The target is Vps54, vacuolar protein sorting-associated protein 54, a subunit of the GARP complex that tethers vesicles at the trans-Golgi network; the sequence here, from Boreoeutheria, may be only one domain of it.

Target sequence: MNIILIIFPYQYEVKAPVPSACFRNICKQMAKMHEAIIDLLPEEQTQMLFLRINASYKLHLKKQLSHLNVINDGGPQNGLVTADVAFYTGNLQALKGLKDLDLNMAEIWEQKR

The binder is a 73-residue minibinder with three helices. It starts from this sequence:

Starting design: SSSSSSSSMDIAMKRVAIEIYKDVISLLGILASSSSSESSEDAELVGHLSEEDRRKARIIKRRWERLLEEVKQ

Predicted structure:
């Protein structure tokens, strides 16, 4: 008599729309960098740095979403993107001296015509 | 709701993060040295940074380089 037990870790269904680990970490590091440089660099240089980082984010997000041919139809299946976008946007808005950032993500995530 | 830990969307967001790491490292490299690029955008970023500012940009750049290598693994 042979009994084969397949033991897998119990998987929790806690996939609420939370930001990805990668994006949580990158936002943490951006906040650390901002804190380290706001008193050292001129405000204009700090602003320009984060403007270019935001442009990089928008470019690469748009590229990846286009590559996957994903449409934001308002469904919960796209919750990870929505969570990452909201988390990124909220974190950048909280940084001092960066209020002129273009954080409008509608062109990228709500591209519907 | 999705329970997959290796979905296409997870991979796509990781790829976005990697590209952001690369671009941050490049921007910090411009700040840390007198930029080898002649673009007007890079010149505006560099401005007139002190040597101490450049040194601190180098320290931050190394931290981001380490982070990039960790994400790739």
């Amino acid at each position: 008599m042979n009994i084969i037990l397949i033991i897998f870790p119990y998987q929790y269904e806690v996939k609420a729309p939370v930001p990805s680990a990668c994006f949580r970490n990158i936002c943490k590091q951006m906040a650390k960098m901002h804190e380290a440089i706001i008193d050292l660099l001129p405000e204009e240089q700090t602003q320009m740095l984060f403007l270019r980082i935001n442009a990089s984010y928008k470019l690469h997000l748009k590229k990846q979403l286009s590559h996957l041919n994903v449409i934001n139809d308002g469904g919960p299946q796209n919750g990870l993107v929505t969570a990452d976008v909201a988390f990124y946007t909220g974190n950048l808005q909280a940084l001092k001296g960066l209020k002129d950032l273009d954080l409008n993500m509608a062109e990228i995530w709500e591209q519907k015509r | 709701s999705s329970s997959s830990s290796s979905s296409s969307m997870d991979i796509a967001m990781k790829r976005v993060a990697i590209e952001i790491y690369k671009d941050v490292i490049s921007l910090l490299g411009i700040l840390a040295s007198s930029s080898s690029s002649e673009s007007s955008e890079d010149a505006e970023l560099v401005g007139h940074l002190s040597e101490e500012d450049r040194r601190k940009a180098r320290i931050i750049k190394r931290r981001w380089e380490r982070l990039l290598e960790e994400v790739k693994q």

The site on the target is mostly helical and mostly greasy. F23, I26, M33, I37, L49, I53, Y57, L61 and L68 offer nonpolar surface, while N25, Q29, K32, R52, S56, H60 and Q64 supply polar groups among them. Helix 1 of the binder, roughly residues 9 to 32, runs along much of this surface. The short helix 2 sits near the target's M48, L49 and R52, and helix 3 covers Q29, M33 and L40. Structures and binding effects alike are computed: plausible, perhaps, but not measured.

The first mutant carries E41Q and G47L. E41, in helix 2, packs on the target's R52 and hydrogen-bonds to it through its backbone; G47, in the following loop, has only slight contact with the target's Q45. Predicted affinity is essentially unchanged, and the working design stays as it is. Q41 now makes little contact with R52, while L47 gains a backbone hydrogen bond to Q45. The gain and the loss may offset each other.

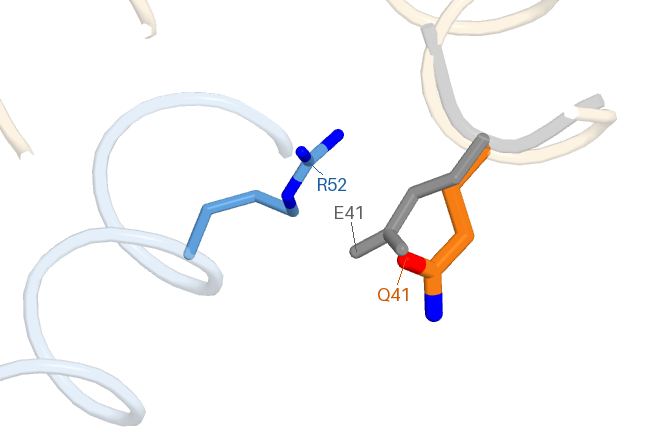
The E41Q replacement beside the target's R52, with the old side chain in gray, the new one in orange and the target's residues in blue. Throughout, dashed lines are the polar contacts of just the one model drawn; the text goes by what most predictions agree on, which may be fewer bonds.

Next come A17L and V46L. A17 lies in helix 1 against the target's F23, and V46, at the end of helix 2, lightly touches Q45. This mutant comes out behind in the prediction and is set aside. L17 reaches C22, F23 and I26, more nonpolar contact than alanine had, whereas L46 has no lasting contact. The contacts at position 17 don't explain the loss, and the two replacements can't be separated.

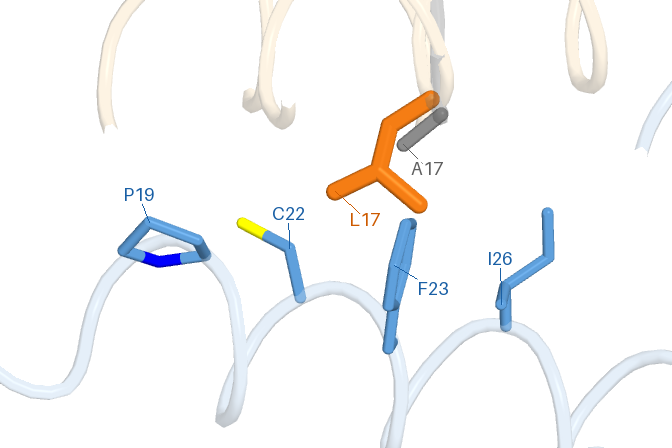
The A17L replacement, with the target's P19, C22, F23 and I26.

The third mutant pairs L45Q with G47S. L45 is helix 2's nonpolar contact with the target's M48 and L49; G47 again only grazes Q45. Predicted affinity decreases, so neither replacement is kept. Neither new side chain holds a steady contact, and the neighboring D42 loses its salt bridge with R52. A polar glutamine is probably a poor substitute for leucine beside methionine and leucine.

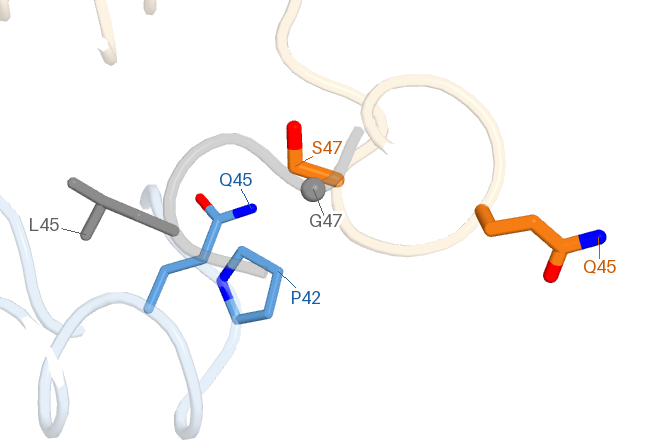
The L45Q and G47S replacements near the target's P42 and Q45, with the old binder laid onto the new pose.

Three helix 1 replacements follow: M9L, Y21F and L27V. M9 packs on the target's L68, V70, L80 and V81; Y21 packs on I26 and hydrogen-bonds to N25; L27 packs on L49 and R52. The mutant falls far behind in the prediction, and the working design is retained. L9 keeps V70 but loses the other three contacts, F21 keeps only I26, and V27 holds both of its partners. Phenylalanine has no hydroxyl with which to replace tyrosine's hydrogen bond, though the share of the loss due to each change is unknown.

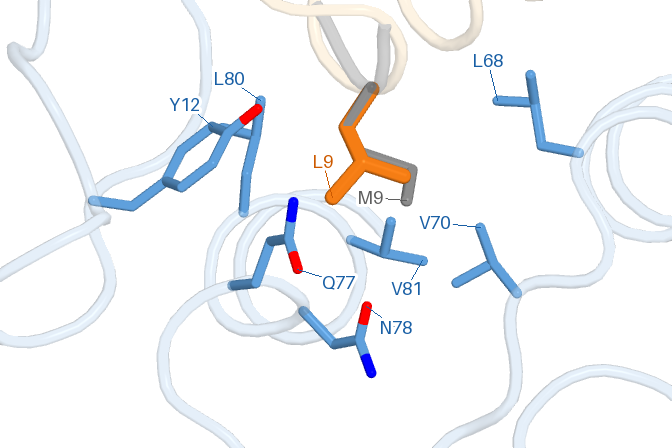
The M9L replacement, with the target's Y12, L68, V70, Q77, N78, L80 and V81.

I20V and R63N are tried together. I20, midway along helix 1, packs on the target's I26 and Y57; R63, in helix 3, lies near Q29 with little contact. The prediction shows no meaningful difference, and the working design does not change. V20 keeps both partners and N63 touches Q29 as lightly as arginine did. Valine is a shorter version of the same nonpolar side chain, which probably explains why so little shifts.

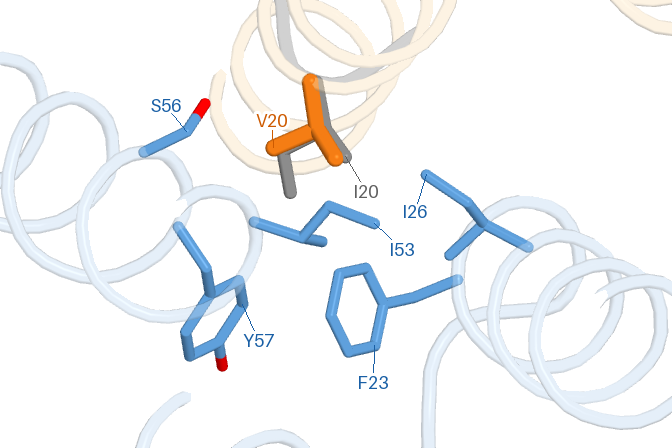
The I20V replacement, with the target's F23, I26, I53, S56 and Y57.

Another helix 1 mutant combines A12G, D23A and L31F. A12 packs on the target's L68, D23 hydrogen-bonds to S56 and H60, and L31 packs on L49. It comes out behind in the prediction and is not carried forward. F31 adds L41 to its contacts, but G12 has only a loose hold on Q64 and L68, and A23 has lost both hydrogen bonds. Alanine can't make the side-chain hydrogen bonds that aspartate can, a likely part of the loss.

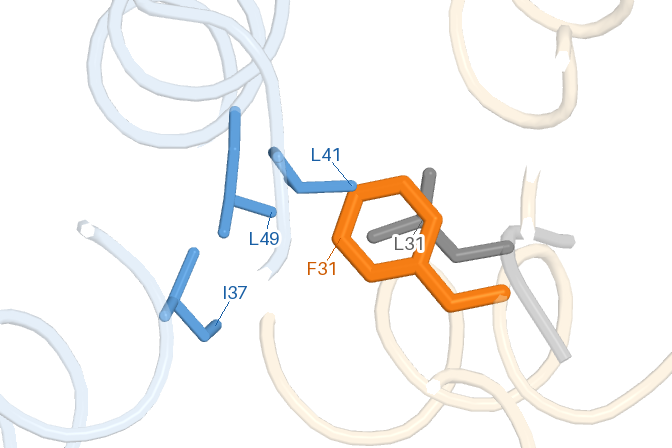
The L31F replacement, with the target's I37, L41 and L49.

A17Q and R63Y come next. A17 packs on the target's F23, and R63 has slight contact with Q29. Predicted affinity increases, and both replacements enter the working design. Q17 packs on C22 and I26 in place of F23, while Y63 packs on Q29 and hydrogen-bonds to Q29 and K32. Tyrosine's hydroxyl and ring plausibly suit that polar patch, but the pair is tested only together. The gain comes despite the loss of Y21's hydrogen bond to N25.

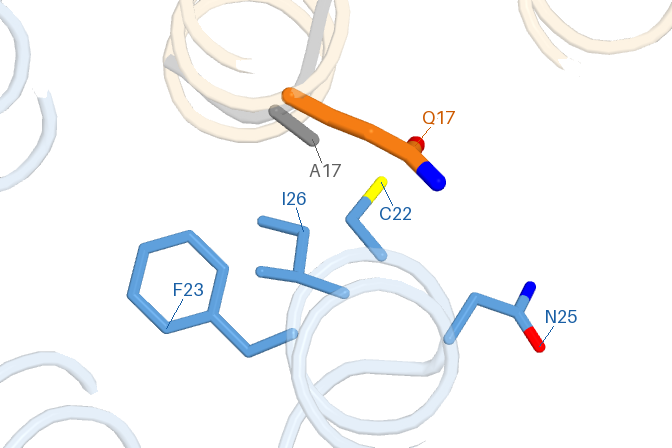
The A17Q replacement, with the target's C22, F23, N25 and I26.

From this updated design, E19F and V24P are introduced. E19 packs on the target's H60 and V24 on M33 and I53, both from helix 1. The mutant drops far behind in the prediction, so the working design stands. The model gives no reliable placement for it, which leaves no new contacts to interpret. Proline tends to disrupt a helix when placed within it, a likely cause here, although E19F is not tested separately.

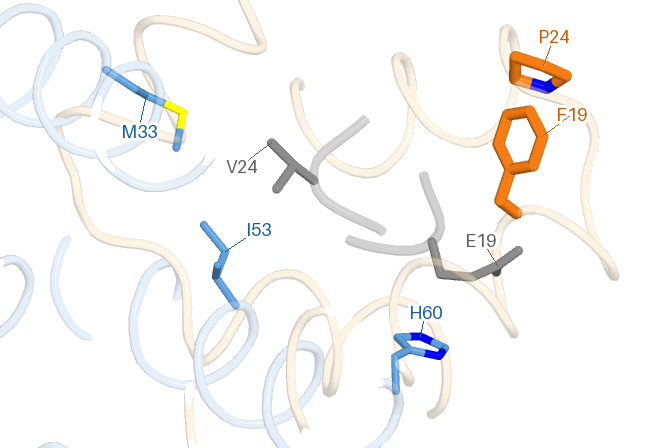
The V24P and E19F replacements near the target's M33, I53 and H60, with the variant laid onto the earlier design's pose.

E44K and D53W alter helices 2 and 3. E44 brushes the target's Q45 and M48; D53 packs on L41. The prediction puts this mutant level with the working design, which remains in place. K44 now packs on M48, and W53 spreads over I37, L40 and L41. Tryptophan's large ring accounts for the wider contact, but the added contact brings no predicted benefit.

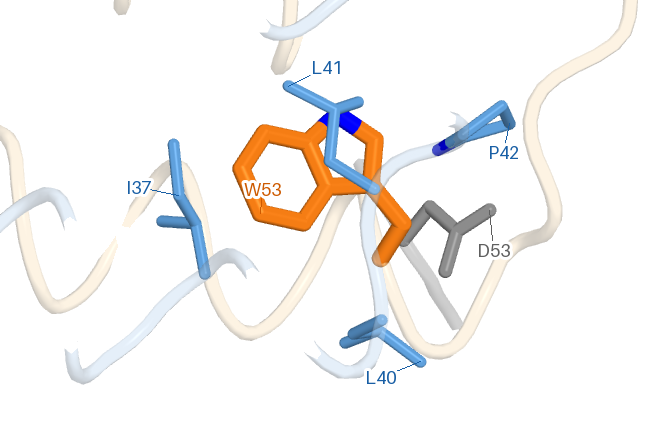
The D53W replacement, with the target's I37, L40, L41 and P42.

Three positions change in the V24A, E41R and L45M mutant. V24 packs on the target's M33 and I53, E41 makes a backbone hydrogen bond to R52, and L45 packs on M48 and L49. Predicted affinity decreases, and the replacements are dropped. A24 no longer reaches M33, M45 no longer reaches M48, and R41 packs against R52. Two positive charges so close together are probably unfavorable, though the smaller side chain at 24 may matter as well.

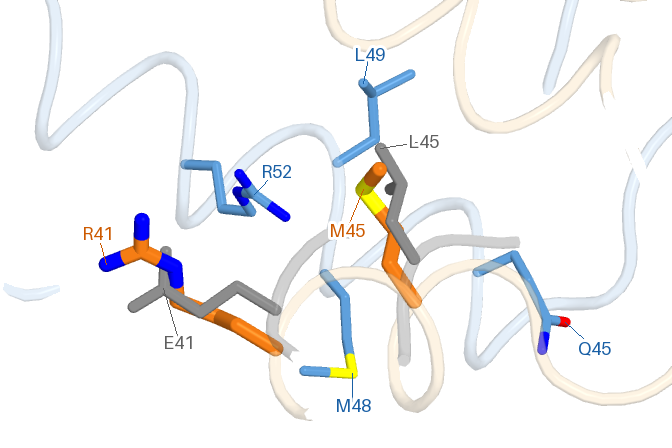
The L45M and E41R replacements, with the target's Q45, M48, L49 and R52.

L27F, K56Q and I60L are tested next. L27 packs on the target's L49 and R52 from helix 1; in helix 3, K56 packs on L40 and I60 on M33. This mutant, too, ranks behind in the prediction, and the working design is kept. F27 adds M48, Q56 still packs on L40, and L60 exchanges M33 for I37. Elsewhere, L28 loses M33 and L31 loses L49, so the bulkier phenylalanine may be disturbing its surroundings.

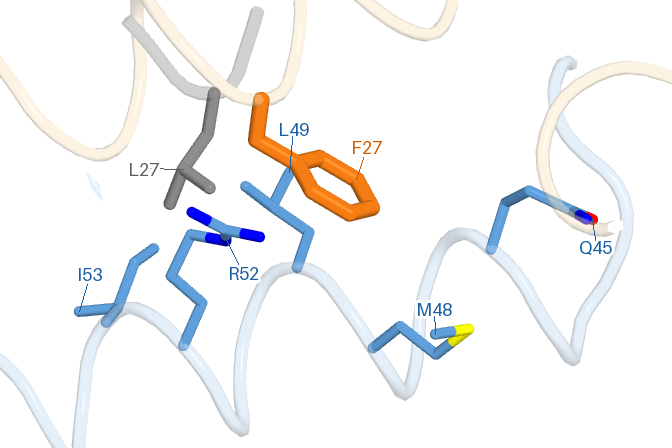
The L27F replacement, with the target's Q45, M48, L49, R52 and I53.

The following mutant has E19Y and L45A. E19 packs on the target's H60, and L45 on M48 and L49. It is predicted to bind less well, so the design doesn't move. Y19 still packs on H60, but A45 has no steady contact, and L31 also loses L49. Alanine is probably too small to fill leucine's place, though the tyrosine can't be ruled out as a contributor.

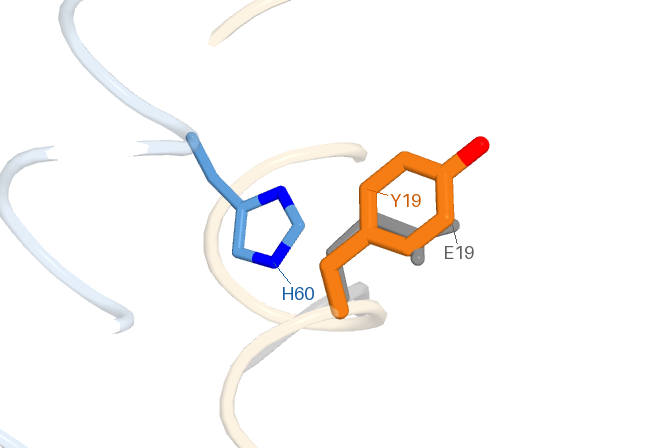
The E19Y replacement beside the target's H60.

L31M and L49K are combined. L31, near the end of helix 1, packs on the target's L49; the binder's own L49, in the loop before helix 3, packs on L41, P42 and Q45. Predicted affinity holds steady, and the working design is unaltered. M31 packs on Q45 and L49, whereas K49 has no lasting contact. E41 meanwhile forms a salt bridge with R52. Methionine, also nonpolar, seems to serve much as leucine does, and the new contacts may offset those lost in the loop.

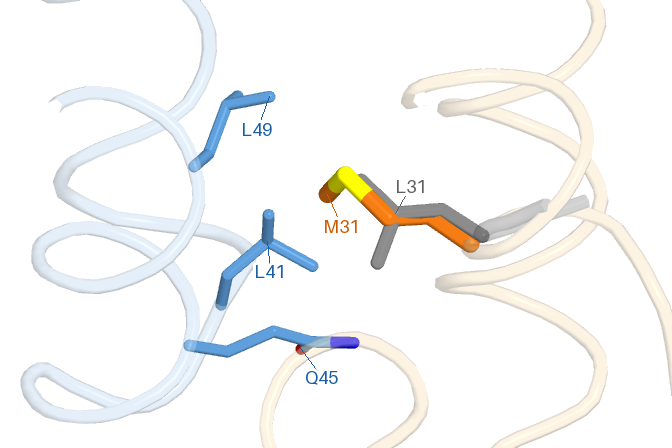
The L31M replacement, with the target's L41, Q45 and L49.

R15L, I20P and E44L are made together. R15 packs on the target's Q64, I20 on Y57, and E44 just touches Q45 and M48. The prediction places this mutant far behind, and none of the three is kept. L15 still packs on Q64 and P20 packs on S56, Y57 and H60, but L44 has no steady contact, and D23 loses its hydrogen bond to H60. Proline within helix 1 is the likeliest culprit, although the trial doesn't isolate it.

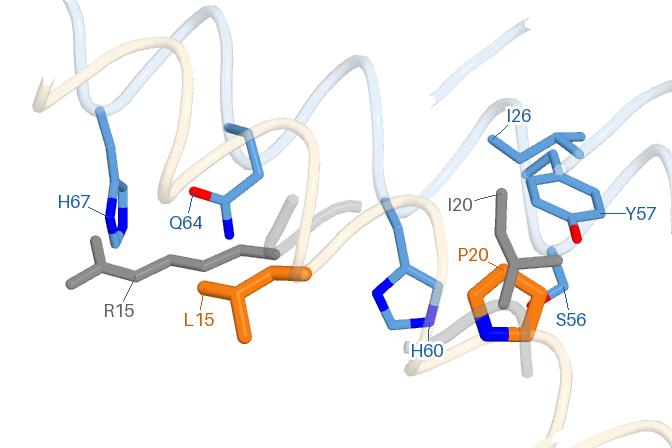
The I20P and R15L replacements, with the target's I26, S56, Y57, H60, Q64 and H67.

E19N, L27V and L31K all fall in helix 1. E19 packs on the target's H60, L27 on L49 and R52, and L31 on L49. The mutant comes out far behind in the prediction, leaving the working design as before. N19 keeps H60 and V27 keeps L49 but not R52, while K31 makes no steady contact. A charged lysine is probably a poor fit for the nonpolar surface that leucine covered.

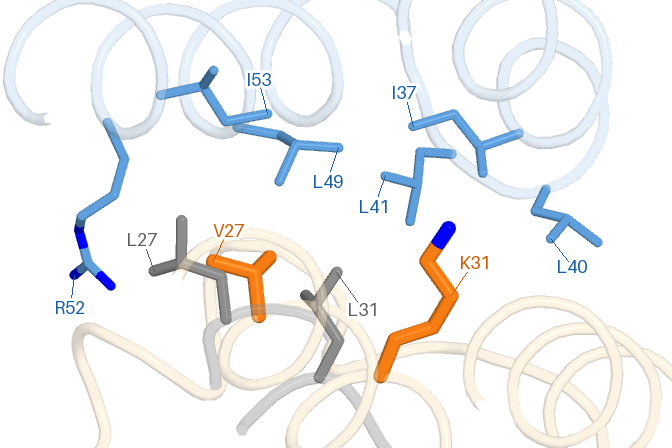
The L27V and L31K replacements, with the target's I37, L40, L41, L49, R52 and I53.

M13F, Y21V and H48S are the next changes. M13 packs on the target's F23 and L61, Y21 packs on I26, and H48, in the loop after helix 2, has no steady contact. The predicted outcome is a tie, and the working design carries on. F13 spreads over S20, F23, L80, V81 and D84, but V21 only brushes I26, and M9 gives up L68 and V81. Phenylalanine's greater size may pay for contacts lost nearby.

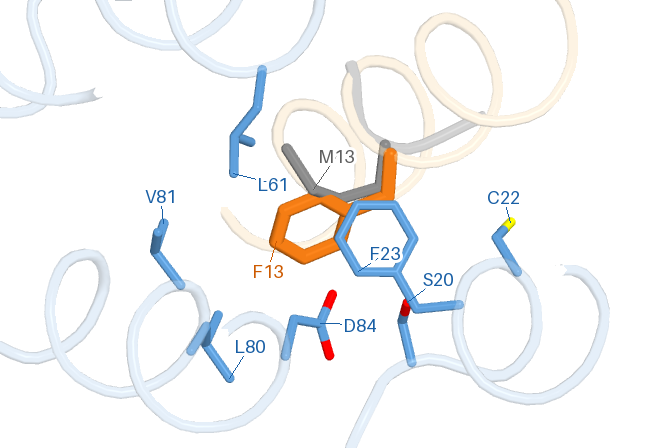
The M13F replacement, with the target's S20, C22, F23, L61, L80, V81 and D84.

S8R, E19G and I20L also belong to helix 1. S8 barely meets the target's L68, E19 packs on H60, and I20 packs on Y57. This mutant comes out ahead in the prediction, and all three replacements join the working design. R8 now packs on L68, G19 makes a backbone hydrogen bond to H60, and L20 packs on I26, S56 and Y57. The wider nonpolar contact of leucine is a plausible contributor, but the three effects are not separated.

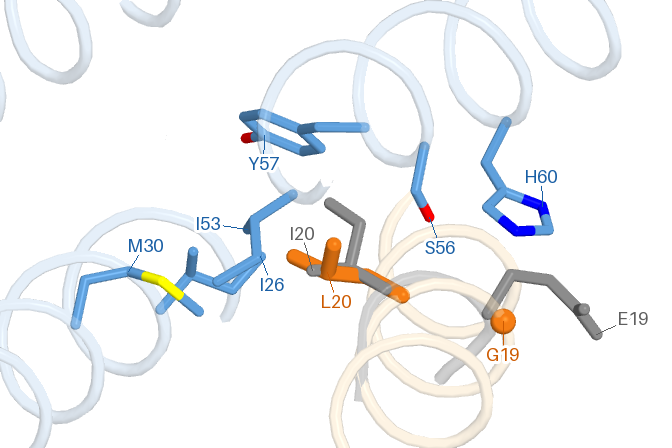
The I20L and E19G replacements, with the target's I26, M30, I53, S56, Y57 and H60.

That mutant is the overall best. It combines S8R, A17Q, E19G, I20L and R63Y, and is predicted to bind far better than the starting design.

Final design: SSSSSSSRMDIAMKRVQIGLYKDVISLLGILASSSSSESSEDAELVGHLSEEDRRKARIIKRYWERLLEEVKQ

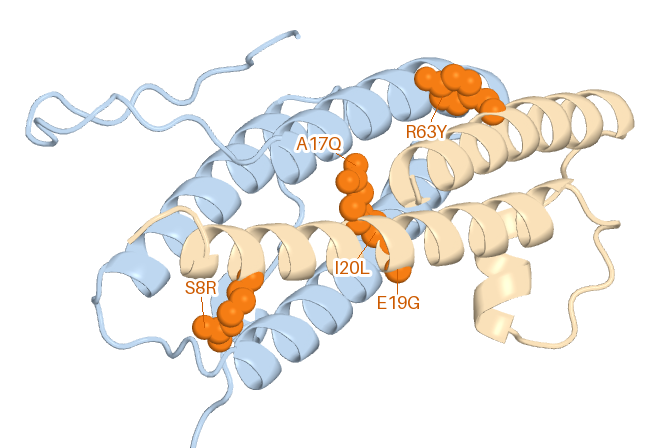
The whole final complex, with the target in pale blue, the binder in pale orange and the side chains that differ from the start as orange spheres.

The predictions favor a binder that lays a nonpolar helix 1 along this site and adds polar groups only where the target can answer them. Position 20 suits an aliphatic side chain: valine matches isoleucine, leucine appears in an improved mutant, and proline appears in a poor one. Positions 24 and 27 seem to want their original valine and leucine, since every mutant that changes either ranks lower, always with other changes present. Position 31 tolerates methionine, while lysine there accompanies a large loss. In helix 2, L45 is the residue to preserve: glutamine, methionine and alanine each come with a lower ranking and a lost contact to the target's M48, though never alone.

Among the polar positions, D23 is worth keeping for its hydrogen bonds to S56 and H60, and tyrosine at 63 looks well matched to Q29 and K32. Glutamine at 17 and glycine at 19 belong to improved mutants, but their separate contributions are unknown. At 41, neutral glutamine is tolerated; arginine, facing the target's R52, is a doubtful choice. The patterns to avoid are proline inside helix 1, lysine on the greasy surface near the target's L49, and small or polar side chains in place of L45. Extra contact alone is a weak guide: tryptophan at 53 and phenylalanine at 13 both touch more of the target, yet neither mutant is predicted to bind better.